An isoleucine on a strand of the target, a DUF2147 domain-containing protein from the Bacteroidota/Chlorobiota group, lies beneath the first helix of a 63-residue minibinder. A model judges the effect of each mutation on binding, so all structures and outcomes here are computed, not measured.

Target: MKRNILFLLFAVAFSMMAHSQVDQILGRWKTIDDEDGSTKSIVYIFKATNGKYYGKIEHLFKNPDKKCTACTGANKDKPVSGMLILNEMTEKNGTLTGGTILDPNNGKIYKCNISYDAKTGNLSVRGSLDRGGIIGRTQTWVKNK

Starting design: GNHGDLSDEELLAMRQTNLPIVQAQLEEAIAAGDDPELERFFRDIAEQLEEEIRETKAAIAAQ

In silico complex, binder last:
């Protein structure tokens, strides 16, 4: 009896910690230009009513009227501002995974993993491919208050 | 909190937009033939998008 209650309380506490960590991924985030350190965009990460997580570009600082000229198909020449770039993400162990990131600079879709770094308060956003991808690297996104 | 909503029409449009992009990237990965993990990733995403498109169309039709 007492041992089973302890395991149940531990399992509940672990689940609550993972859920709280995902909540820290949501909200508005600055993307940073690696070359000059300036803010490129604001991305809004949110949970939709279907239980999945999405992210849209809310604002572009340097070129607010930018079109996705590198995109193909229905994305060709669409405004980059307002574009859904994080799609179909699911929660796993306090991270977002299982979904994709669209890069408006080349119109390509990548596997995406997102985690919150409690030491810095930043997101680690990994668009990954094993080989041959244009973007197979980690970006750091900074909280936008 | 940070909750938003996407209508079934918005989801369908996004999924229909992304499917041919993913399919093209899958075909590129197949033609290159040197990265089976990338090929599996794009195949899995394309299959998920096809299923979600089907389900989203059915949800719209039921309205």
């Amino acid at each position: 009896m007492k041992r089973n209650i302890l395991f149940l309380l531990f399992a509940v506490a672990f689940s609550m910690m993972a859920h709280s960590q995902v909540d820290q991924i949501l909200g508005r985030w600055k993307t940073i230009d690696d070359e000059d350190g300036s803010t490129k965009s604001i991305v809004y990460i949110f949970k939709a009513t279907n239980g999945k997580y999405y992210g849209k570009i809310e604002h572009l600082f340097k070129n607010p009227d930018k079109k996705c000229t590198a995109c193909t198909g229905a994305n060709k020449d669409k405004p980059v501002s307002g574009m859904l770039i994080l799609n179909e993400m699911t929660e796993k162990n306090g991270t977002l995974t299982g979904g994709t990131i669209l890069d408006p600079n080349n119109g390509k879709i990548y596997k995406c993993n997102i985690s919150y770094d409690a030491k810095t308060g930043n997101l680690s956003v990994r668009g990954s491919l094993d080989r041959g991808g244009i973007i197979g690297r980690t970006q750091t996104w900074v909280k936008n208050k | 909190g940070n909750h938003g909503d996407l209508s079934d029409e918005e989801l369908l449009a996004m999924r229909q937009t992304n499917l041919p992009i993913v399919q093209a990237q899958l075909e590129e990965a197949i033609a290159a033939g040197d990265d089976p993990e990338l090929e599996r990733f794009f195949r899995d995403i394309a299959e998920q998008l096809e299923e979600e498109i089907r389900e989203t169309k059915a949800a719209i039709a039921a309205q």

That isoleucine is the target's I109. Elsewhere, the binder's N-terminal loop runs past target F46, K47 and Y54, and its second helix reaches T100 and K111. Each candidate mutates the best design so far and is compared with it.

## Candidate 1: N18→Q

With N18→Q in helix 1, predicted affinity falls sharply. The asparagine packs against target I109, whereas glutamine leaves the model unable to place the binder with confidence. There may be no room for an extra methylene, though no reliable structure shows this.

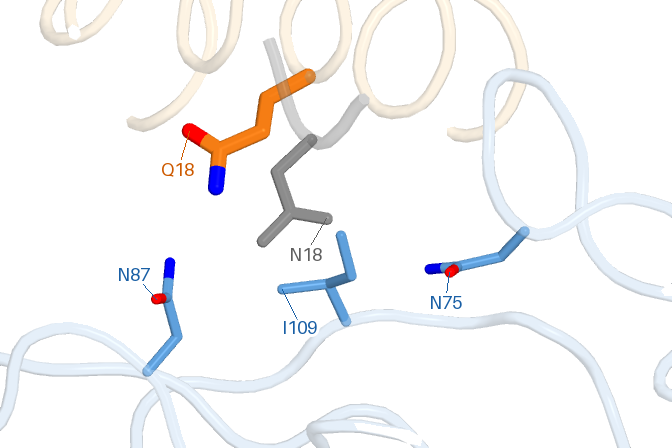
N18→Q near target N75, N87 and I109, with the old side chain gray, the new one orange and target residues blue. Here and below, any dashes link polar atoms that lie close in one sampled model; only those that persist from model to model count as bonds in the text.

## Candidate 2: L6→V

L6→V, in the N-terminal loop, brings a steep fall in predicted affinity. Leucine rests on target F46, Y54 and L84, but valine reaches only F46. The shorter side chain probably underfills this hydrophobic patch, and a new salt bridge from binder E10 to target K56 does not compensate.

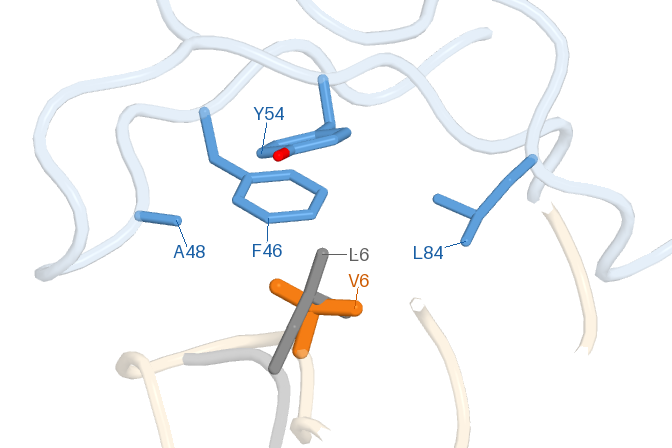
L6→V beside target F46, Y54 and L84.

## Candidate 3: R15→K

Predicted affinity falls far with R15→K in helix 1. Arginine forms a salt bridge with target E88, despite the nearby positive charge of K52; lysine only grazes E88. Binder I45 also leaves target T100. Charge alone seems insufficient without arginine's reach and broad guanidinium group.

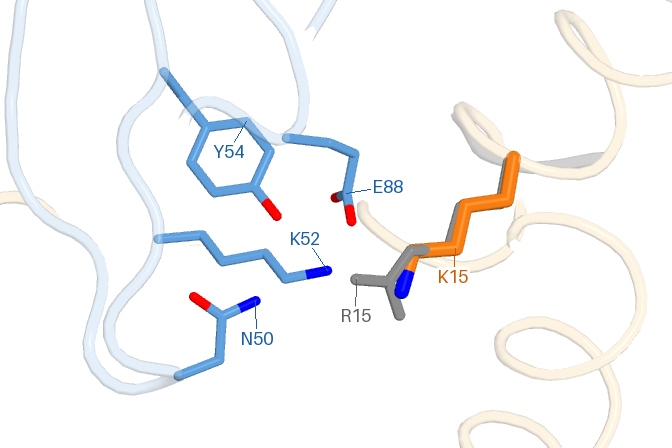
R15→K with target K52, Y54 and E88.

## Candidate 4: Q48→R

Q48→R in helix 2 raises predicted affinity. Glutamine hardly meets target G98, while arginine comes close to target K52, and binder E52 approaches target E88. Both new pairings are between like charges, so they do not explain the gain. R48 is carried forward.

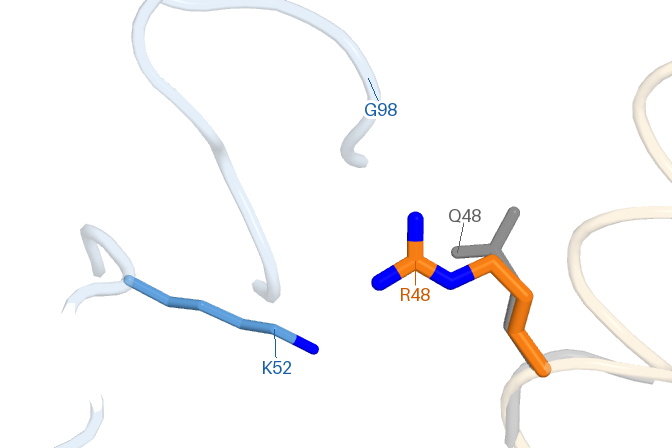
Q48→R near target K52 and G98.

## Candidate 5: T17→R

After T17→R in helix 1, predicted affinity falls. Arginine keeps threonine's packing on the target loop at A74 and N75 and adds a hydrogen bond to N75, but binder D5 loses its bond to target T49. Accommodating the long side chain may cost more than the new bond returns.

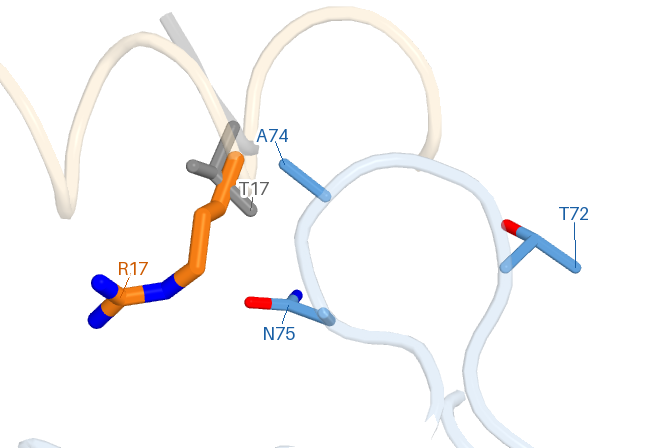
T17→R against target T72, A74 and N75.

## Candidate 6: L6→I

L6→I leaves predicted affinity about level. Unlike valine, isoleucine covers target F46, Y54 and L84, which suggests that hydrophobic reach matters more than branching. Binder E10 pairs with target K56, while binder N2 loses contact with G27, Y44 and K47. Leucine stays.

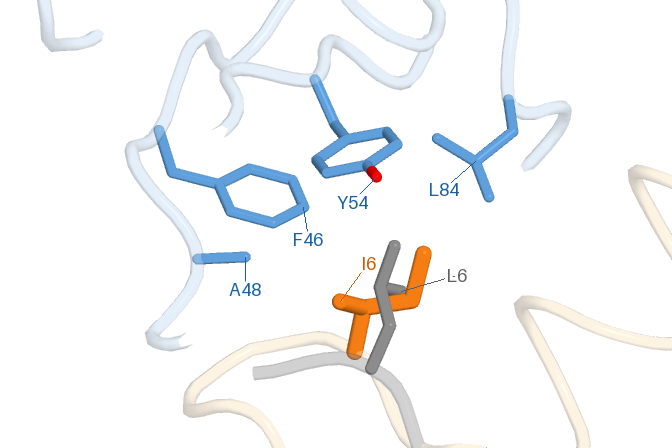
L6→I beside target F46, Y54 and L84.

## Candidate 7: F41→K

With F41→K in helix 2, predicted affinity falls. In the best design so far, the ring lies against target T100 and K111; lysine retains only K111. A flexible, charged chain is probably a poor substitute for a flat nonpolar face, especially beside another lysine.

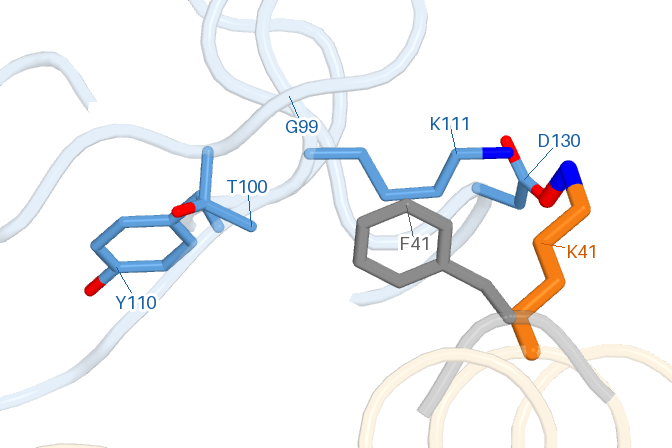
F41→K among target T100, Y110 and K111.

## Candidate 8: F42→Y

Predicted affinity rises with F42→Y in helix 2. Phenylalanine only brushes target I109, whereas tyrosine forms a hydrogen bond to its backbone, and neighbouring binder F41 gains packing on target Y110. A polar group may suit this strand edge, though the bond need not be the cause. Y42 joins R48 in the best design so far.

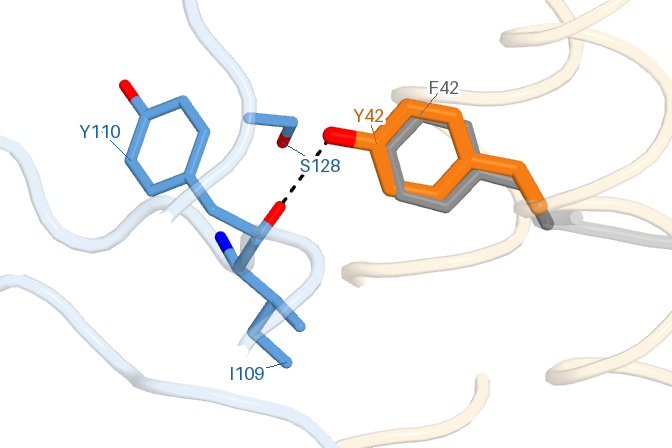
F42→Y near target I109, Y110 and S128.

## Candidate 9: R15→K

R15→K, now alongside R48 and Y42, lowers predicted affinity. Once more, arginine's salt bridge to target E88 dwindles to a glancing contact. Binder E37 and L38 gain packing on target R131 and L129, respectively, but the repeated loss points to the bridge as the likelier influence.

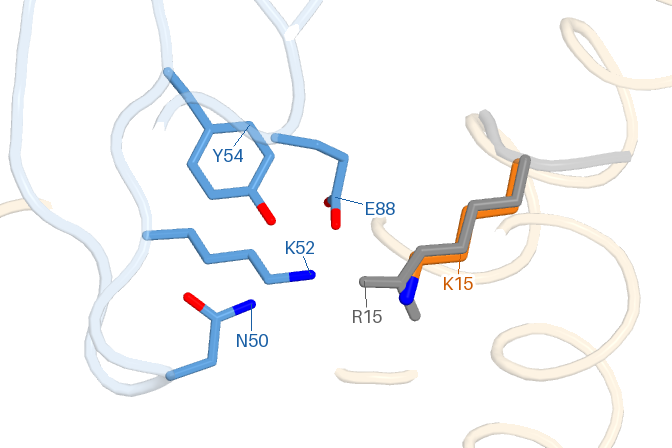
R15→K with target K52, Y54 and E88.

## Candidate 10: A29→R

A29→R in helix 1 makes no appreciable difference to predicted affinity. Neither side chain holds a lasting contact with the target, so the added charge has no partner there. Binder D5 loses packing on target T49 without evident cost, and alanine stays.

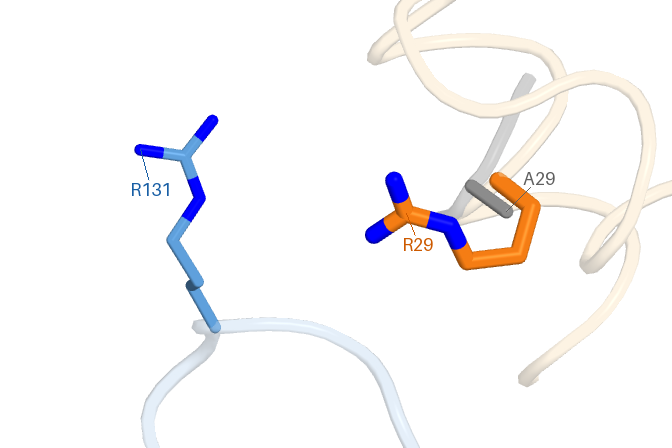
A29→R in the vicinity of target R131.

## Candidate 11: Y42→N

Predicted affinity holds steady with Y42→N. Asparagine gives up the hydrogen bond to target I109 and finds no stable partner, while binder Q25 loses packing on K108 and I109. New contacts from binder D35 to target R131 and from L38 to L129 may offset this. Tyrosine is retained, but its bond appears dispensable.

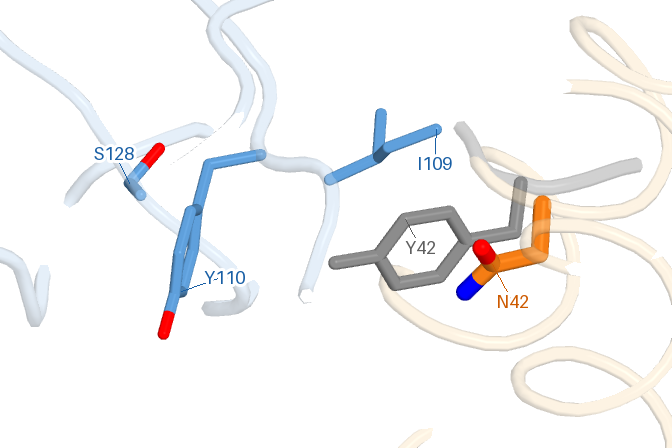
Y42→N near target I109, Y110 and S128.

## Candidate 12: I21→Y

I21→Y in helix 1 sends predicted affinity sharply down. Isoleucine sits on target I109, and tyrosine spreads across G107, K108 and I109. Yet binder V22 comes off I109, and Q25 loses both its packing on K108 and its hydrogen bond to the I109 backbone. The ring seems to wedge its neighbours away from the strand.

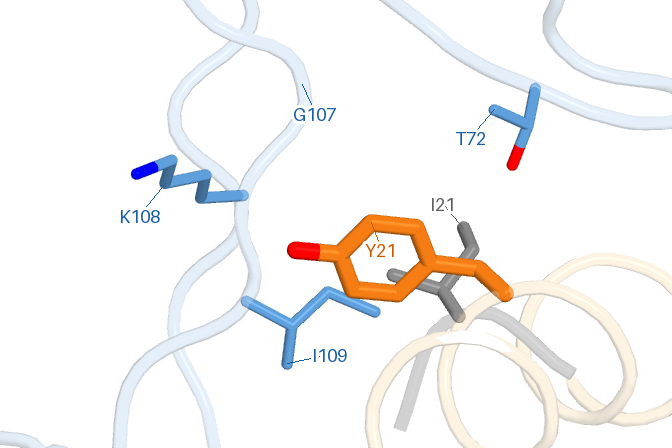
I21→Y against target G107, K108 and I109.

## Candidate 13: L11→S

Predicted affinity falls with L11→S in helix 1. Leucine packs on target Y54, while the small, polar serine makes no lasting contact. Binder L6 also slips off target F46, suggesting that L11 helps seat the N-terminal loop.

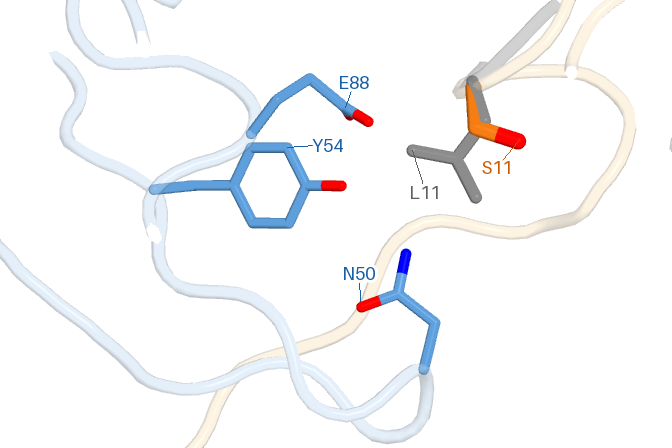
L11→S near target N50, Y54 and E88.

## Candidate 14: E37→D

Under E37→D in helix 2, predicted affinity is essentially unchanged. Neither acid engages the target consistently, so shortening the side chain removes no interaction of its own. Binder M14 loses contact with target L84, apparently harmlessly. Glutamate remains.

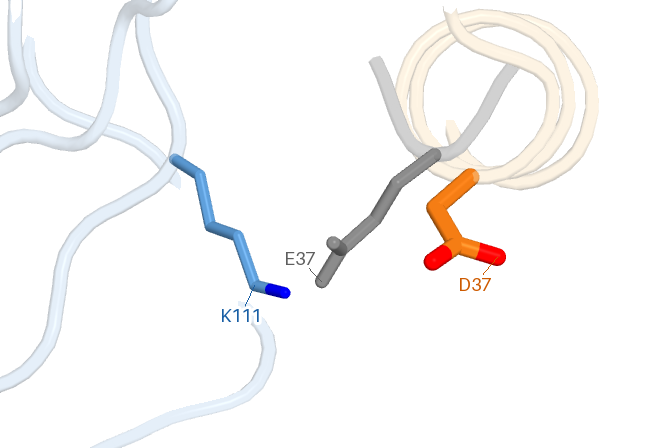
E37→D in the vicinity of target K111.

## Candidate 15: G4→W

G4→W in the N-terminal loop neither raises nor lowers predicted affinity noticeably. Tryptophan packs on target Y44, and binder D5 bonds to the T49 backbone. In exchange, target K47 loses its backbone hydrogen bonds with binder G4 and N2 and its packing with H3. The trade looks even, and glycine stays.

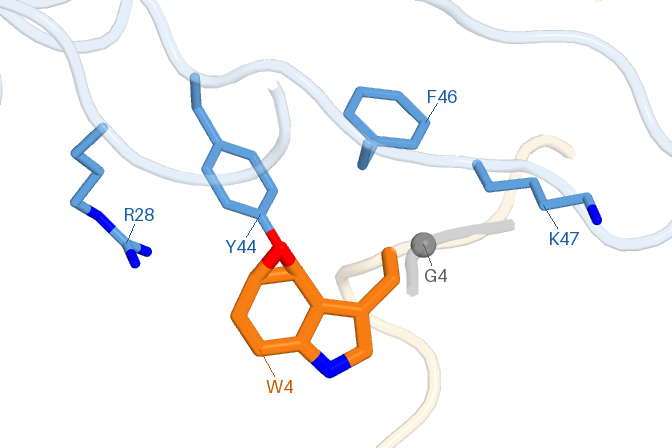
G4→W among target Y44, F46 and K47.

## Candidate 16: D5→E

D5→E, in the same loop, leaves predicted affinity much as it was. Aspartate packs on target T49 and forms a hydrogen bond with it; the longer glutamate merely skims F46 and T49. That bond probably contributes little, perhaps because water can replace it. Aspartate is kept.

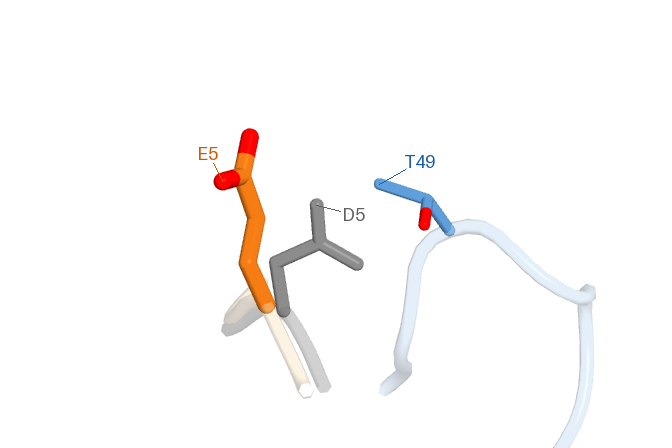
D5→E beside target T49.

## Candidate 17: L6→K

Predicted affinity falls steeply after L6→K. Lysine still touches target F46 and L84 but, like valine, misses Y54. Binder N2 and H3 also lose their hold on target K47, and N2 leaves L26. Length is apparently not enough when the side chain brings a charge to this hydrophobic patch.

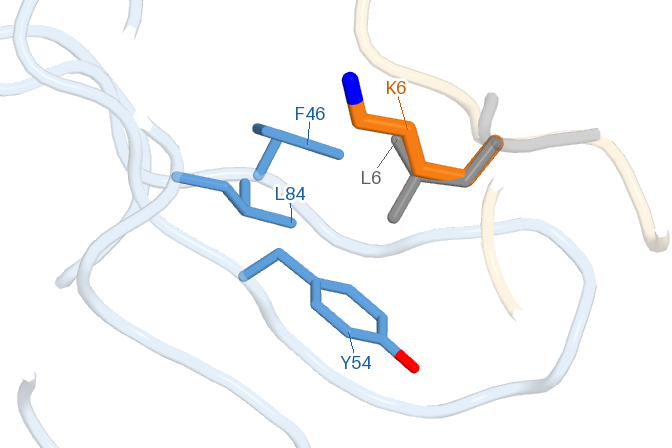
L6→K beside target F46, Y54 and L84.

## Candidate 18: A32→D

A32→D in helix 1 has little effect on predicted affinity. Alanine scarcely reaches target R131, whereas aspartate packs on it and forms a salt bridge; binder T17 meanwhile leaves target A74. An ion pair at the rim may barely repay the cost of shedding water. Alanine remains.

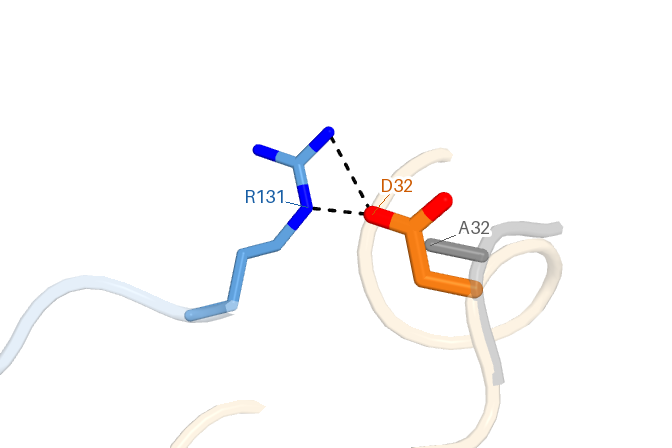
A32→D next to target R131.

## Candidate 19: L11→F

With L11→F, predicted affinity falls. Phenylalanine preserves leucine's contact with target Y54, but binder M14 loses packing on E88, and L6 leaves F46, as it does with serine at position 11. This position seems to need the right size and shape as well as hydrophobicity.

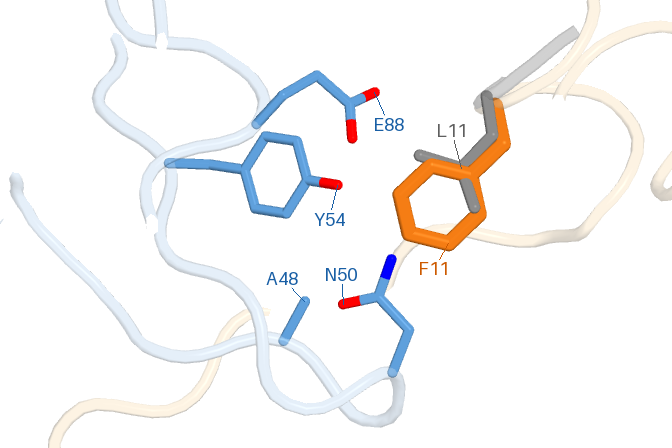
L11→F near target N50, Y54 and E88.

## The resulting design

The best design overall is candidate 8, which carries Q48→R and F42→Y. Its predicted affinity is far above that of the starting design, and its interface is modelled with confidence. In this structure, R48 forms a hydrogen bond to the backbone of target G98, a possible reason for its benefit.

Final design: GNHGDLSDEELLAMRQTNLPIVQAQLEEAIAAGDDPELERFYRDIAERLEEEIRETKAAIAAQ

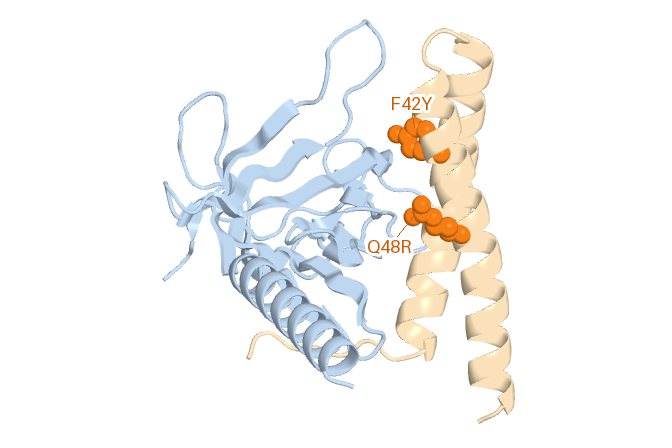
The final complex, with the target pale blue, the binder pale orange and the side chains changed from the start as orange spheres.

## What this target wants

The predictions favor a close fit at two hydrophobic sites. Target F46, Y54 and L84 call for leucine or isoleucine at binder position 6, supported by leucine at 11. Over target I109, binder N18, I21, V22 and Q25 form a cluster that tolerates neither of the enlargements tried, at 18 and 21.

Around these sites, the predictions favor arginine at binder position 15 to pair with target E88, phenylalanine at 41 against Y110 and K111, and threonine over arginine at 17. Helix 2 benefits from arginine at 48 and tyrosine at 42, although asparagine does about as well at 42. Positions 4, 5, 29, 32 and 37 accept the substitutions tried without a predicted gain.

The changes to avoid are a shorter side chain at 6, a markedly smaller or bulkier one at 11, and lysine at 6, 15 or 41. Extra bulk that wins new contacts while dislodging established ones brings no predicted advantage on this surface.